The target was a glutaredoxin domain-containing protein from Actinomycetes.

Target sequence: MVAPRMRTVPVAIYGHRWCGITQLIRRALDRAGIGYDYVDLDEHPSVYSRLEALTSGRLRTPVVHIDGEWLMEPSLRQVQAVLARHGVRL

Starting minibinder: QKKFTEEELFEIVDIIQDAFLLLAERNDDDIDEYEGQFKDFSDTLASLVKKRTERDTVRNFIIRFADNIRSFFLNKDDYDKLLEKIDKLLQ

Backbone model:
Amino acid sequence: MVAPRMRTVPVAIYGHRWCGITQLIRRALDRAGIGYDYVDLDEHPSVYSRLEALTSGRLRTPVVHIDGEWLMEPSLRQVQAVLARHGVRL
Amino acid sequence: QKKFTEEELFEIVDIIQDAFLLLAERNDDDIDEYEGQFKDFSDTLASLVKKRTERDTVRNFIIRFADNIRSFFLNKDDYDKLLEKIDKLLQ
């Protein structure tokens, strides 16, 4: 069992390095020991372009995916609420 | 000397983020307000970096933000520790 990162629901975060909310969400998950994937959209333009296409140019970052639920530009409270529905406390 | 590097600014942001998350752990009622203040700070800081703003102007902005968030700290020692960390990096 990996103590620093609990086995939890799948979480992925797509955002920009200079986005304060993106990095605040990441830091909150790190402090809680919750594992996630992070995609820096400044370093991965193909992923950025795909997200722009899927949202028809209405992409609002960060995008947070939690076990099948997609959040666009969520607050930390919204991320906490979705995680709680999946049995994970932030 | 004329401008902060991105690395210096991310280090300052990390310190501020840690302070906000500790405050949020102690007081769930203020989490949205903390997040709003930090979002405004981060958005403005990103703009200042893009404009290649002089170090003194960025320093004053960061100090002003630190002053603005003083009321969120219930423990004076915690706020003083934050200021000490920030002042060290703003030299």

All structures and effects reported here were computed, not measured.

## Round 1: E35->F

When E35->F was introduced, the predicted complex was weaker. In the binder's second helix, E35 had packed against target I21, S75 and L76 and hydrogen-bonded to the L76 backbone. The variant could not be placed reliably, but phenylalanine's lack of a polar tip was a plausible cause.

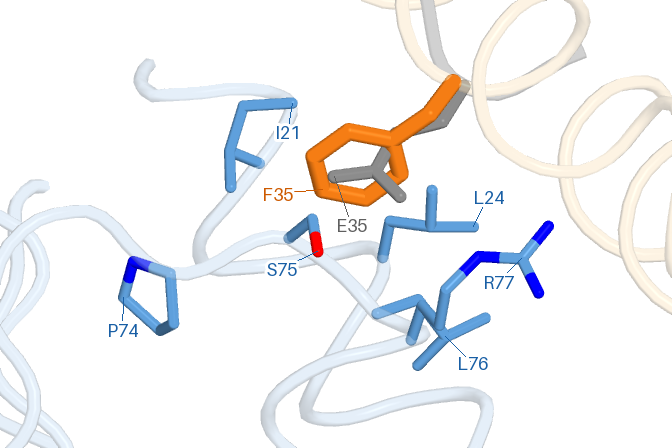
E35->F near target I21, S75 and L76, with the old side chain gray, the new one orange and target residues blue. Dashes in these pictures mark polar contacts in a single prediction; some don't hold up in repeat predictions, and the text doesn't count them.

## Round 2: D32->E

Predicted binding by the D32->E variant trailed far behind that of the working design. D32, early in helix 2, had formed a salt bridge with target R77. Glutamate kept the charge, so its extra length may have been the problem, though the variant's pose was too uncertain to tell.

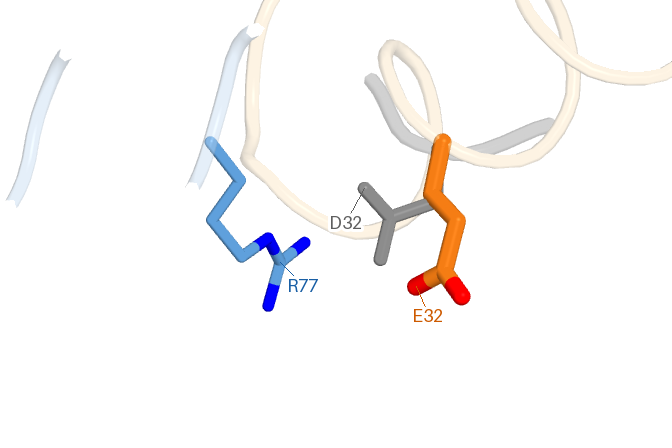
D32->E beside target R77, with the variant laid onto the earlier pose.

## Round 3: R52->G

R52->G appeared to improve predicted binding and was kept. Neither residue at this binder loop position touched the target consistently, so the contacts did not explain the gain.

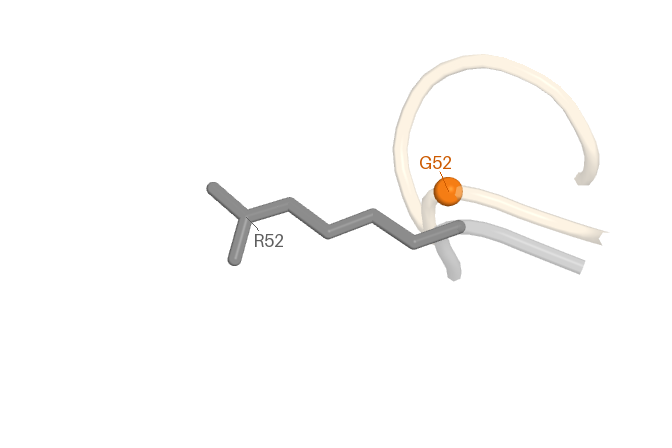
R52->G, with no target residue close enough to draw.

## Round 4: D14->G

Once D14->G was made, the binder was expected to grip more tightly, and this became the working design. In helix 1, glycine gave up aspartate's packing and salt bridge with target R27 but kept the backbone hydrogen bond. Binder F38 gained target I21, while binder S42 lost its hydrogen bond to target G20 and binder L45 loosened from target W18. The salt bridge seemed dispensable.

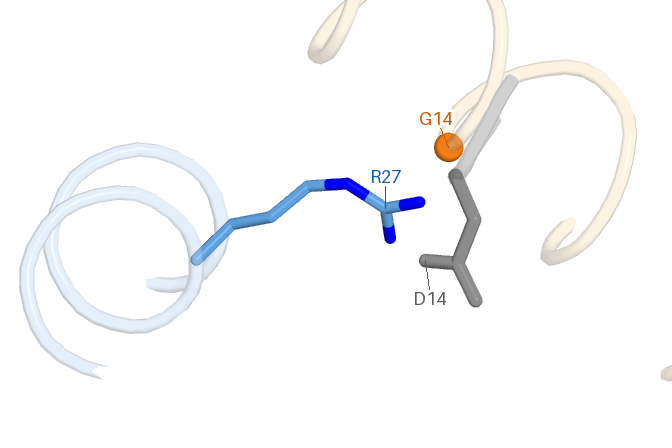
D14->G beside target R27.

## Round 5: I31->L/V49->F

In the presence of I31->L/V49->F, modelled binding appeared enhanced, and both substitutions were carried forward. In helix 2, L31 only grazed target R77, as isoleucine had. F49 kept valine's contact with target W18, which also gained a hydrogen bond from binder E6 and packing from binder K50. An aromatic ring may have suited the tryptophan, but neither substitution was tested alone.

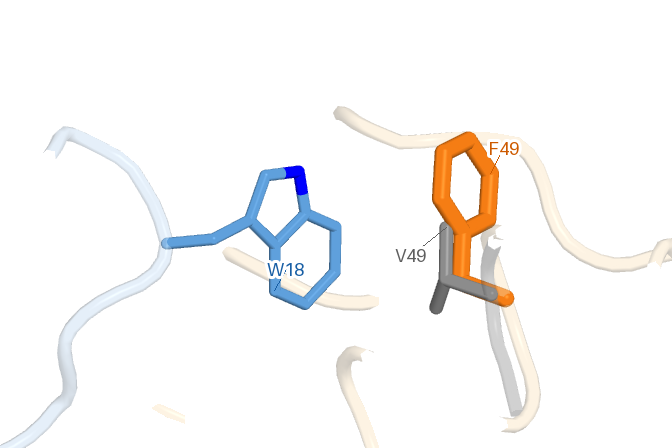
V49->F against target W18.

## Round 6: S42->E/L45->F

The predicted verdict on S42->E/L45->F was a greatly impaired binder. In helix 2, S42 had brushed target G20 and L45 had brushed target W18. The variant had no dependable pose. A charge near the target backbone or a ring crowding W18 could have been responsible.

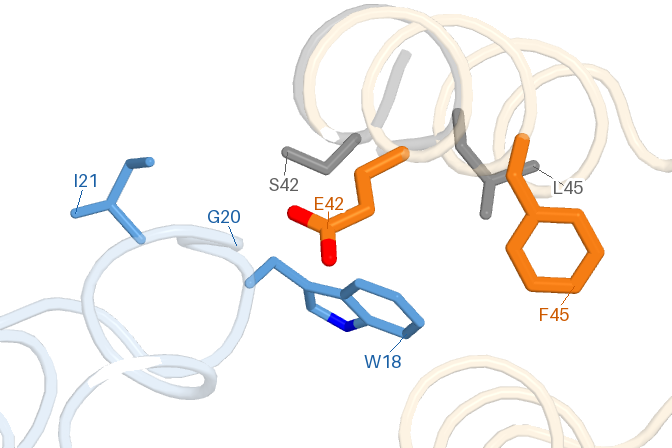
S42->E/L45->F near target W18, G20 and I21.

## Round 7: L21->F

With L21->F, the modelled complex was much weaker. L21, in helix 1, had nestled among target L24, R27, A28 and R31. Phenylalanine reached the same residues, but binder D18 lost its salt bridge to target R31 and binder F38 lost target I21. The ring was probably too bulky for the helices to settle together.

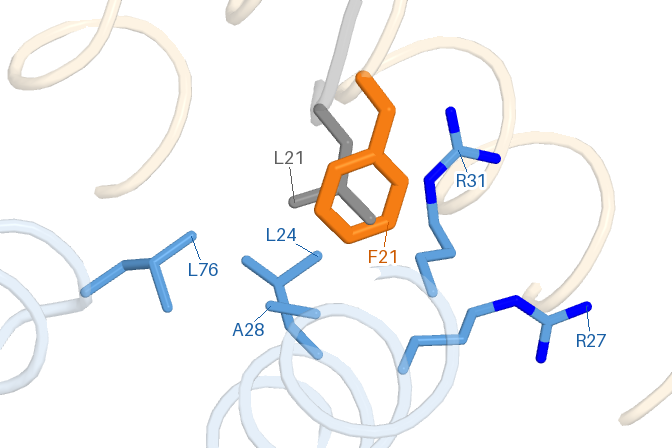
L21->F among target L24, R27, A28 and R31.

## Round 8: A46->L

Computed binding by the A46->L variant fell well short of the working design's. Like alanine, leucine in helix 2 packed on target W18, but binder K50 lost W18, and binder E35 and F38 lost target I21. The larger side chain may have propped the helix away.

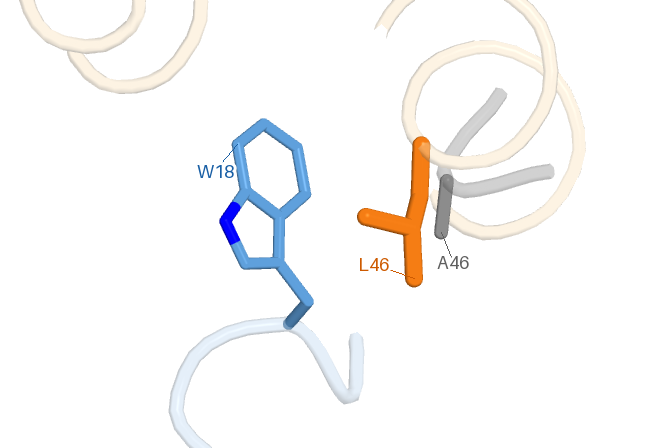
A46->L against target W18.

## Round 9: L22->M/S42->M

L22->M/S42->M was predicted to improve binding, and the pair was adopted. In helix 1, M22 grazed target R31, where leucine had made no steady contact. M42 packed on target W18 and G20, where serine had only skimmed G20, perhaps filling a gap. Credit could not be divided between them.

Elsewhere, binder D28 gained a salt bridge to target R77, binder L31 reached target L76, and binder Q17 moved its hydrogen bond from the backbone of target G20 to that of Q23. Binder F20 and F38 lost target L24 and I21, respectively.

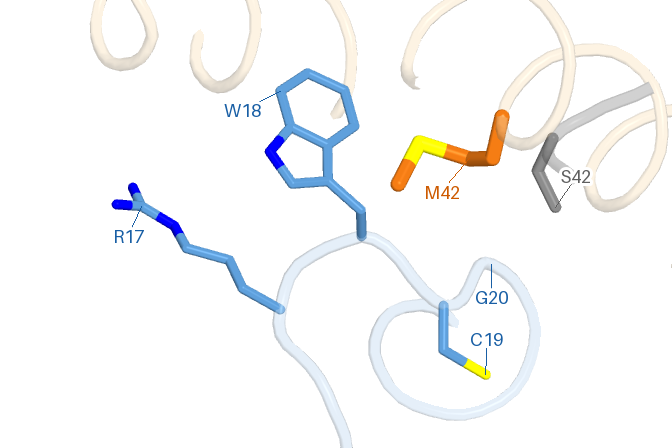
S42->M beside target W18 and G20.

## Round 10: L21->I

Once L21->I was made, the binder was expected to hold the target more loosely. Isoleucine met the same target residues as leucine. Binder D18 gained packing on target R31, but binder E25 lost its salt bridge there and binder L31 lost target L76. With phenylalanine also disfavored, this site seemed to select for leucine's shape as well as its size.

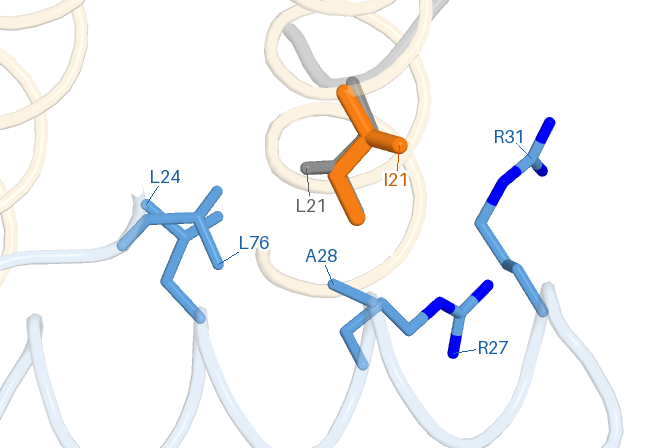
L21->I among target L24, R27, A28 and R31.

## Round 11: R26->Q/D29->E

In the presence of R26->Q/D29->E, predicted binding appeared unaffected, and neither was kept. Binder position 26, in helix 1, had no steady target contact either way, and loop position 29 still only skirted target R77.

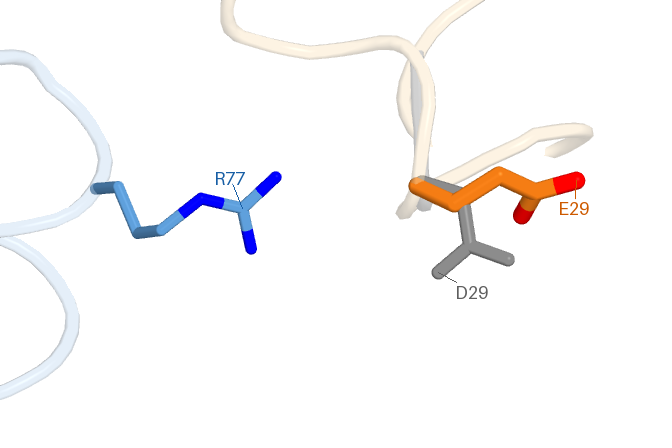
D29->E near target R77.

## Round 12: D28->P/E35->Q/K39->E/V58->T

The computed verdict on D28->P/E35->Q/K39->E/V58->T was an improved binder, which became the working design. In the loop, P28 gave up the salt bridge to target R77 but kept the backbone hydrogen bond. Q35 preserved glutamate's packing on target I21, L24 and S75 and its hydrogen bond to the L76 backbone, suggesting that a polar tip sufficed without charge. E39, in helix 2, packed on target I21 as lysine had, and position 58, in helix 3, stayed clear of the target. No new contact explained the gain, and no substitution could be singled out.

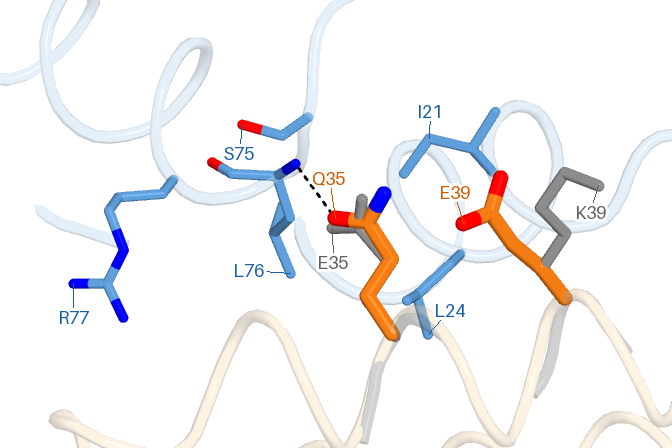
E35->Q/K39->E near target I21, L24, S75 and L76.

## Round 13: M42->Q

When M42->Q was introduced, the predicted complex was weaker. Glutamine still packed on target W18 and G20, so the loss probably came from placing a polar amide where nonpolar methionine had covered the tryptophan. This fit the result with glutamate in round 6, although that variant also carried L45->F.

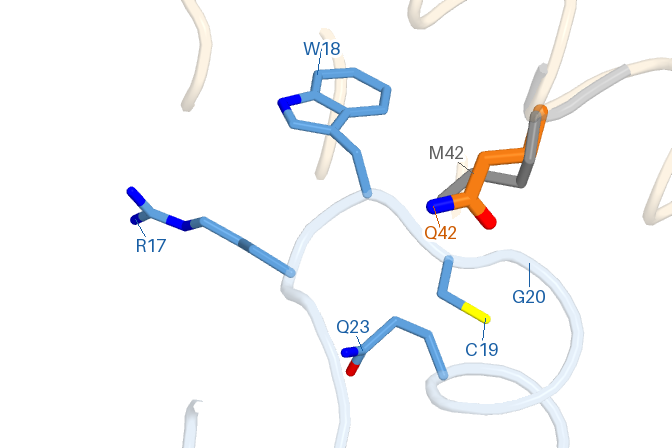
M42->Q beside target W18 and G20.

## Round 14: G14->L

Modelled binding by the G14->L variant resembled that of the working design, so glycine stayed. Leucine packed on target R27, which glycine only grazed, and binder Q17 gained packing on target Q23. With both residues tolerated, the gain in round 4 may have owed more to removing aspartate than to making room.

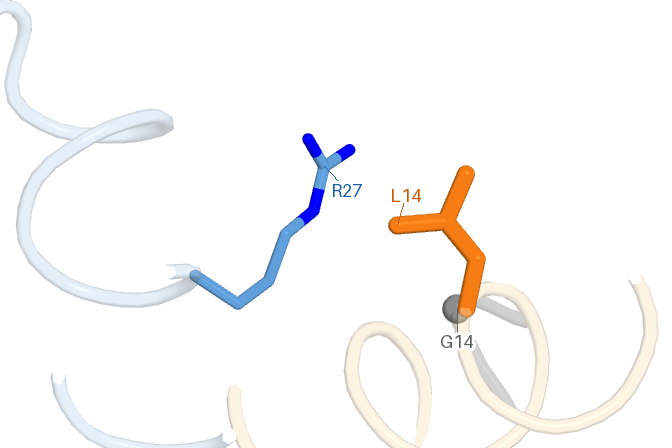
G14->L beside target R27.

## Round 15: Q17->S

Q17->S appeared to have no effect on predicted binding and was not kept. In helix 1, serine still touched target R27 but lost glutamine's packing on target L24 and hydrogen bond to the target Q23 backbone. Binder E39 also lost target I21. New packing by binder F10 on target Q23 and binder D18 on target R27 may have compensated.

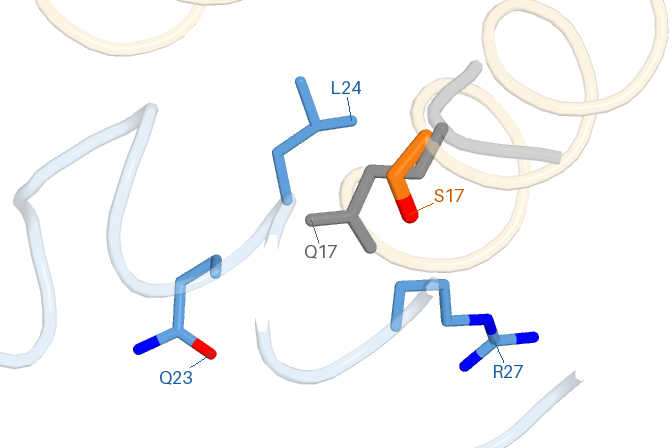
Q17->S near target Q23, L24 and R27.

## Round 16: D29->S

With D29->S made, the binder was expected to grip about as tightly as before, and aspartate was retained. Both residues barely reached target R77, suggesting that this loop position did not need its charge.

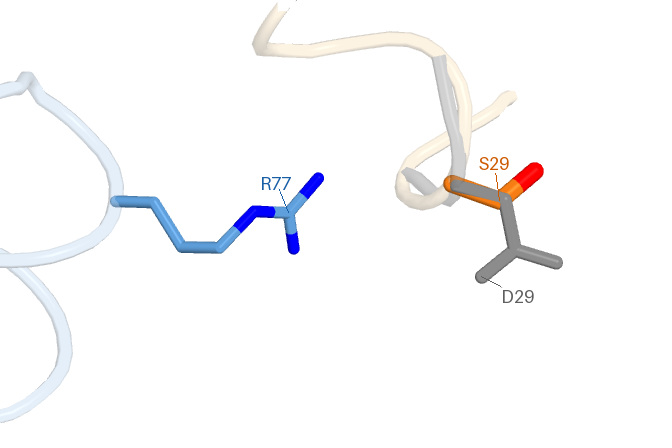
D29->S near target R77.

## Round 17: E6->L/D18->E

In the presence of E6->L/D18->E, computed binding appeared sharply diminished. In helix 1, E6 had packed on target R17 and W18, forming a salt bridge with the first and a hydrogen bond with the second. Leucine made no steady contact. D18 had bridged target R27 and R31, whereas glutamate held only R27. Binder P28 and L31 also lost their bond to target R77 and packing on target L76, respectively. Either substitution could have driven the decline.

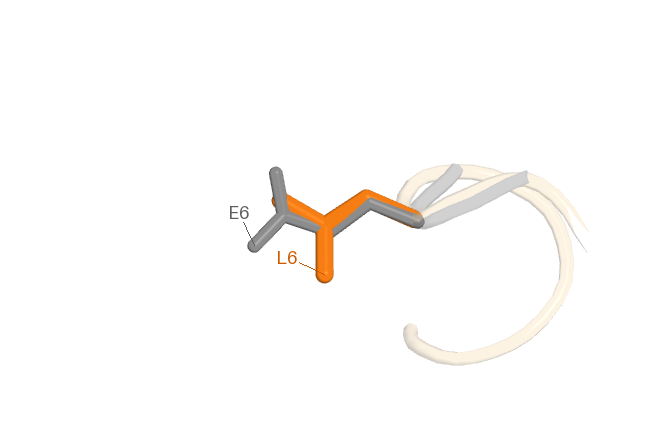
E6->L, with the old binder laid onto the new pose and no target residue close enough to draw.

## Final design

The best design came from round 12. It had a confidently modelled interface and was predicted to bind far better than the start, carrying D14->G/L22->M/D28->P/I31->L/E35->Q/K39->E/S42->M/V49->F/R52->G/V58->T.

Final sequence: QKKFTEEELFEIVGIIQDAFLMLAERNPDDLDEYQGQFEDFMDTLASLFKKGTERDTTRNFIIRFADNIRSFFLNKDDYDKLLEKIDKLLQ

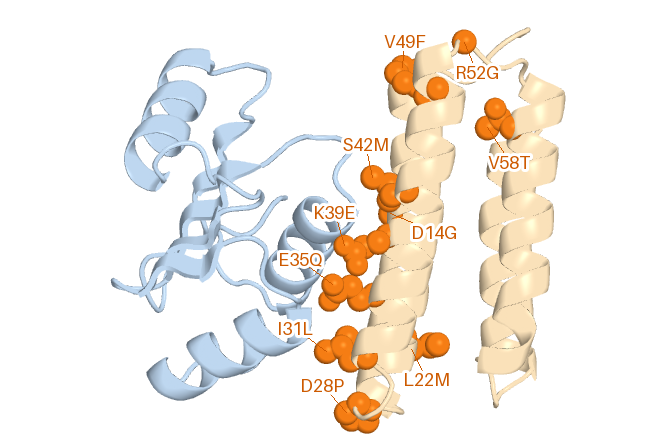
The final complex, with the target pale blue, the binder pale orange and side chains that differ from the start as orange spheres.

The predictions favored a largely nonpolar cradle for target W18, built from binder L9, F10, M42, L45, A46 and F49, with position 46 small and position 42 long and nonpolar. Against the target helix bearing L24 and A28, they favored leucine at binder position 21, with F38 also packing on L24.

The favored polar contacts were glutamine or glutamate at binder position 35 for the target L76 backbone, and acids facing the target's arginines: E6 for R17, D18 for R27 and R31, E25 for R31, and D32 for R77. The evidence for E6 and D18 came only from changing them together. Binder positions 17 and 29 were tolerant, and position 14 did as well with leucine as with glycine.

The predictions argued against aromatic rings at binder positions 21 and 35, isoleucine at 21, bulk at 46, glutamine at 42 and a longer acid at 32.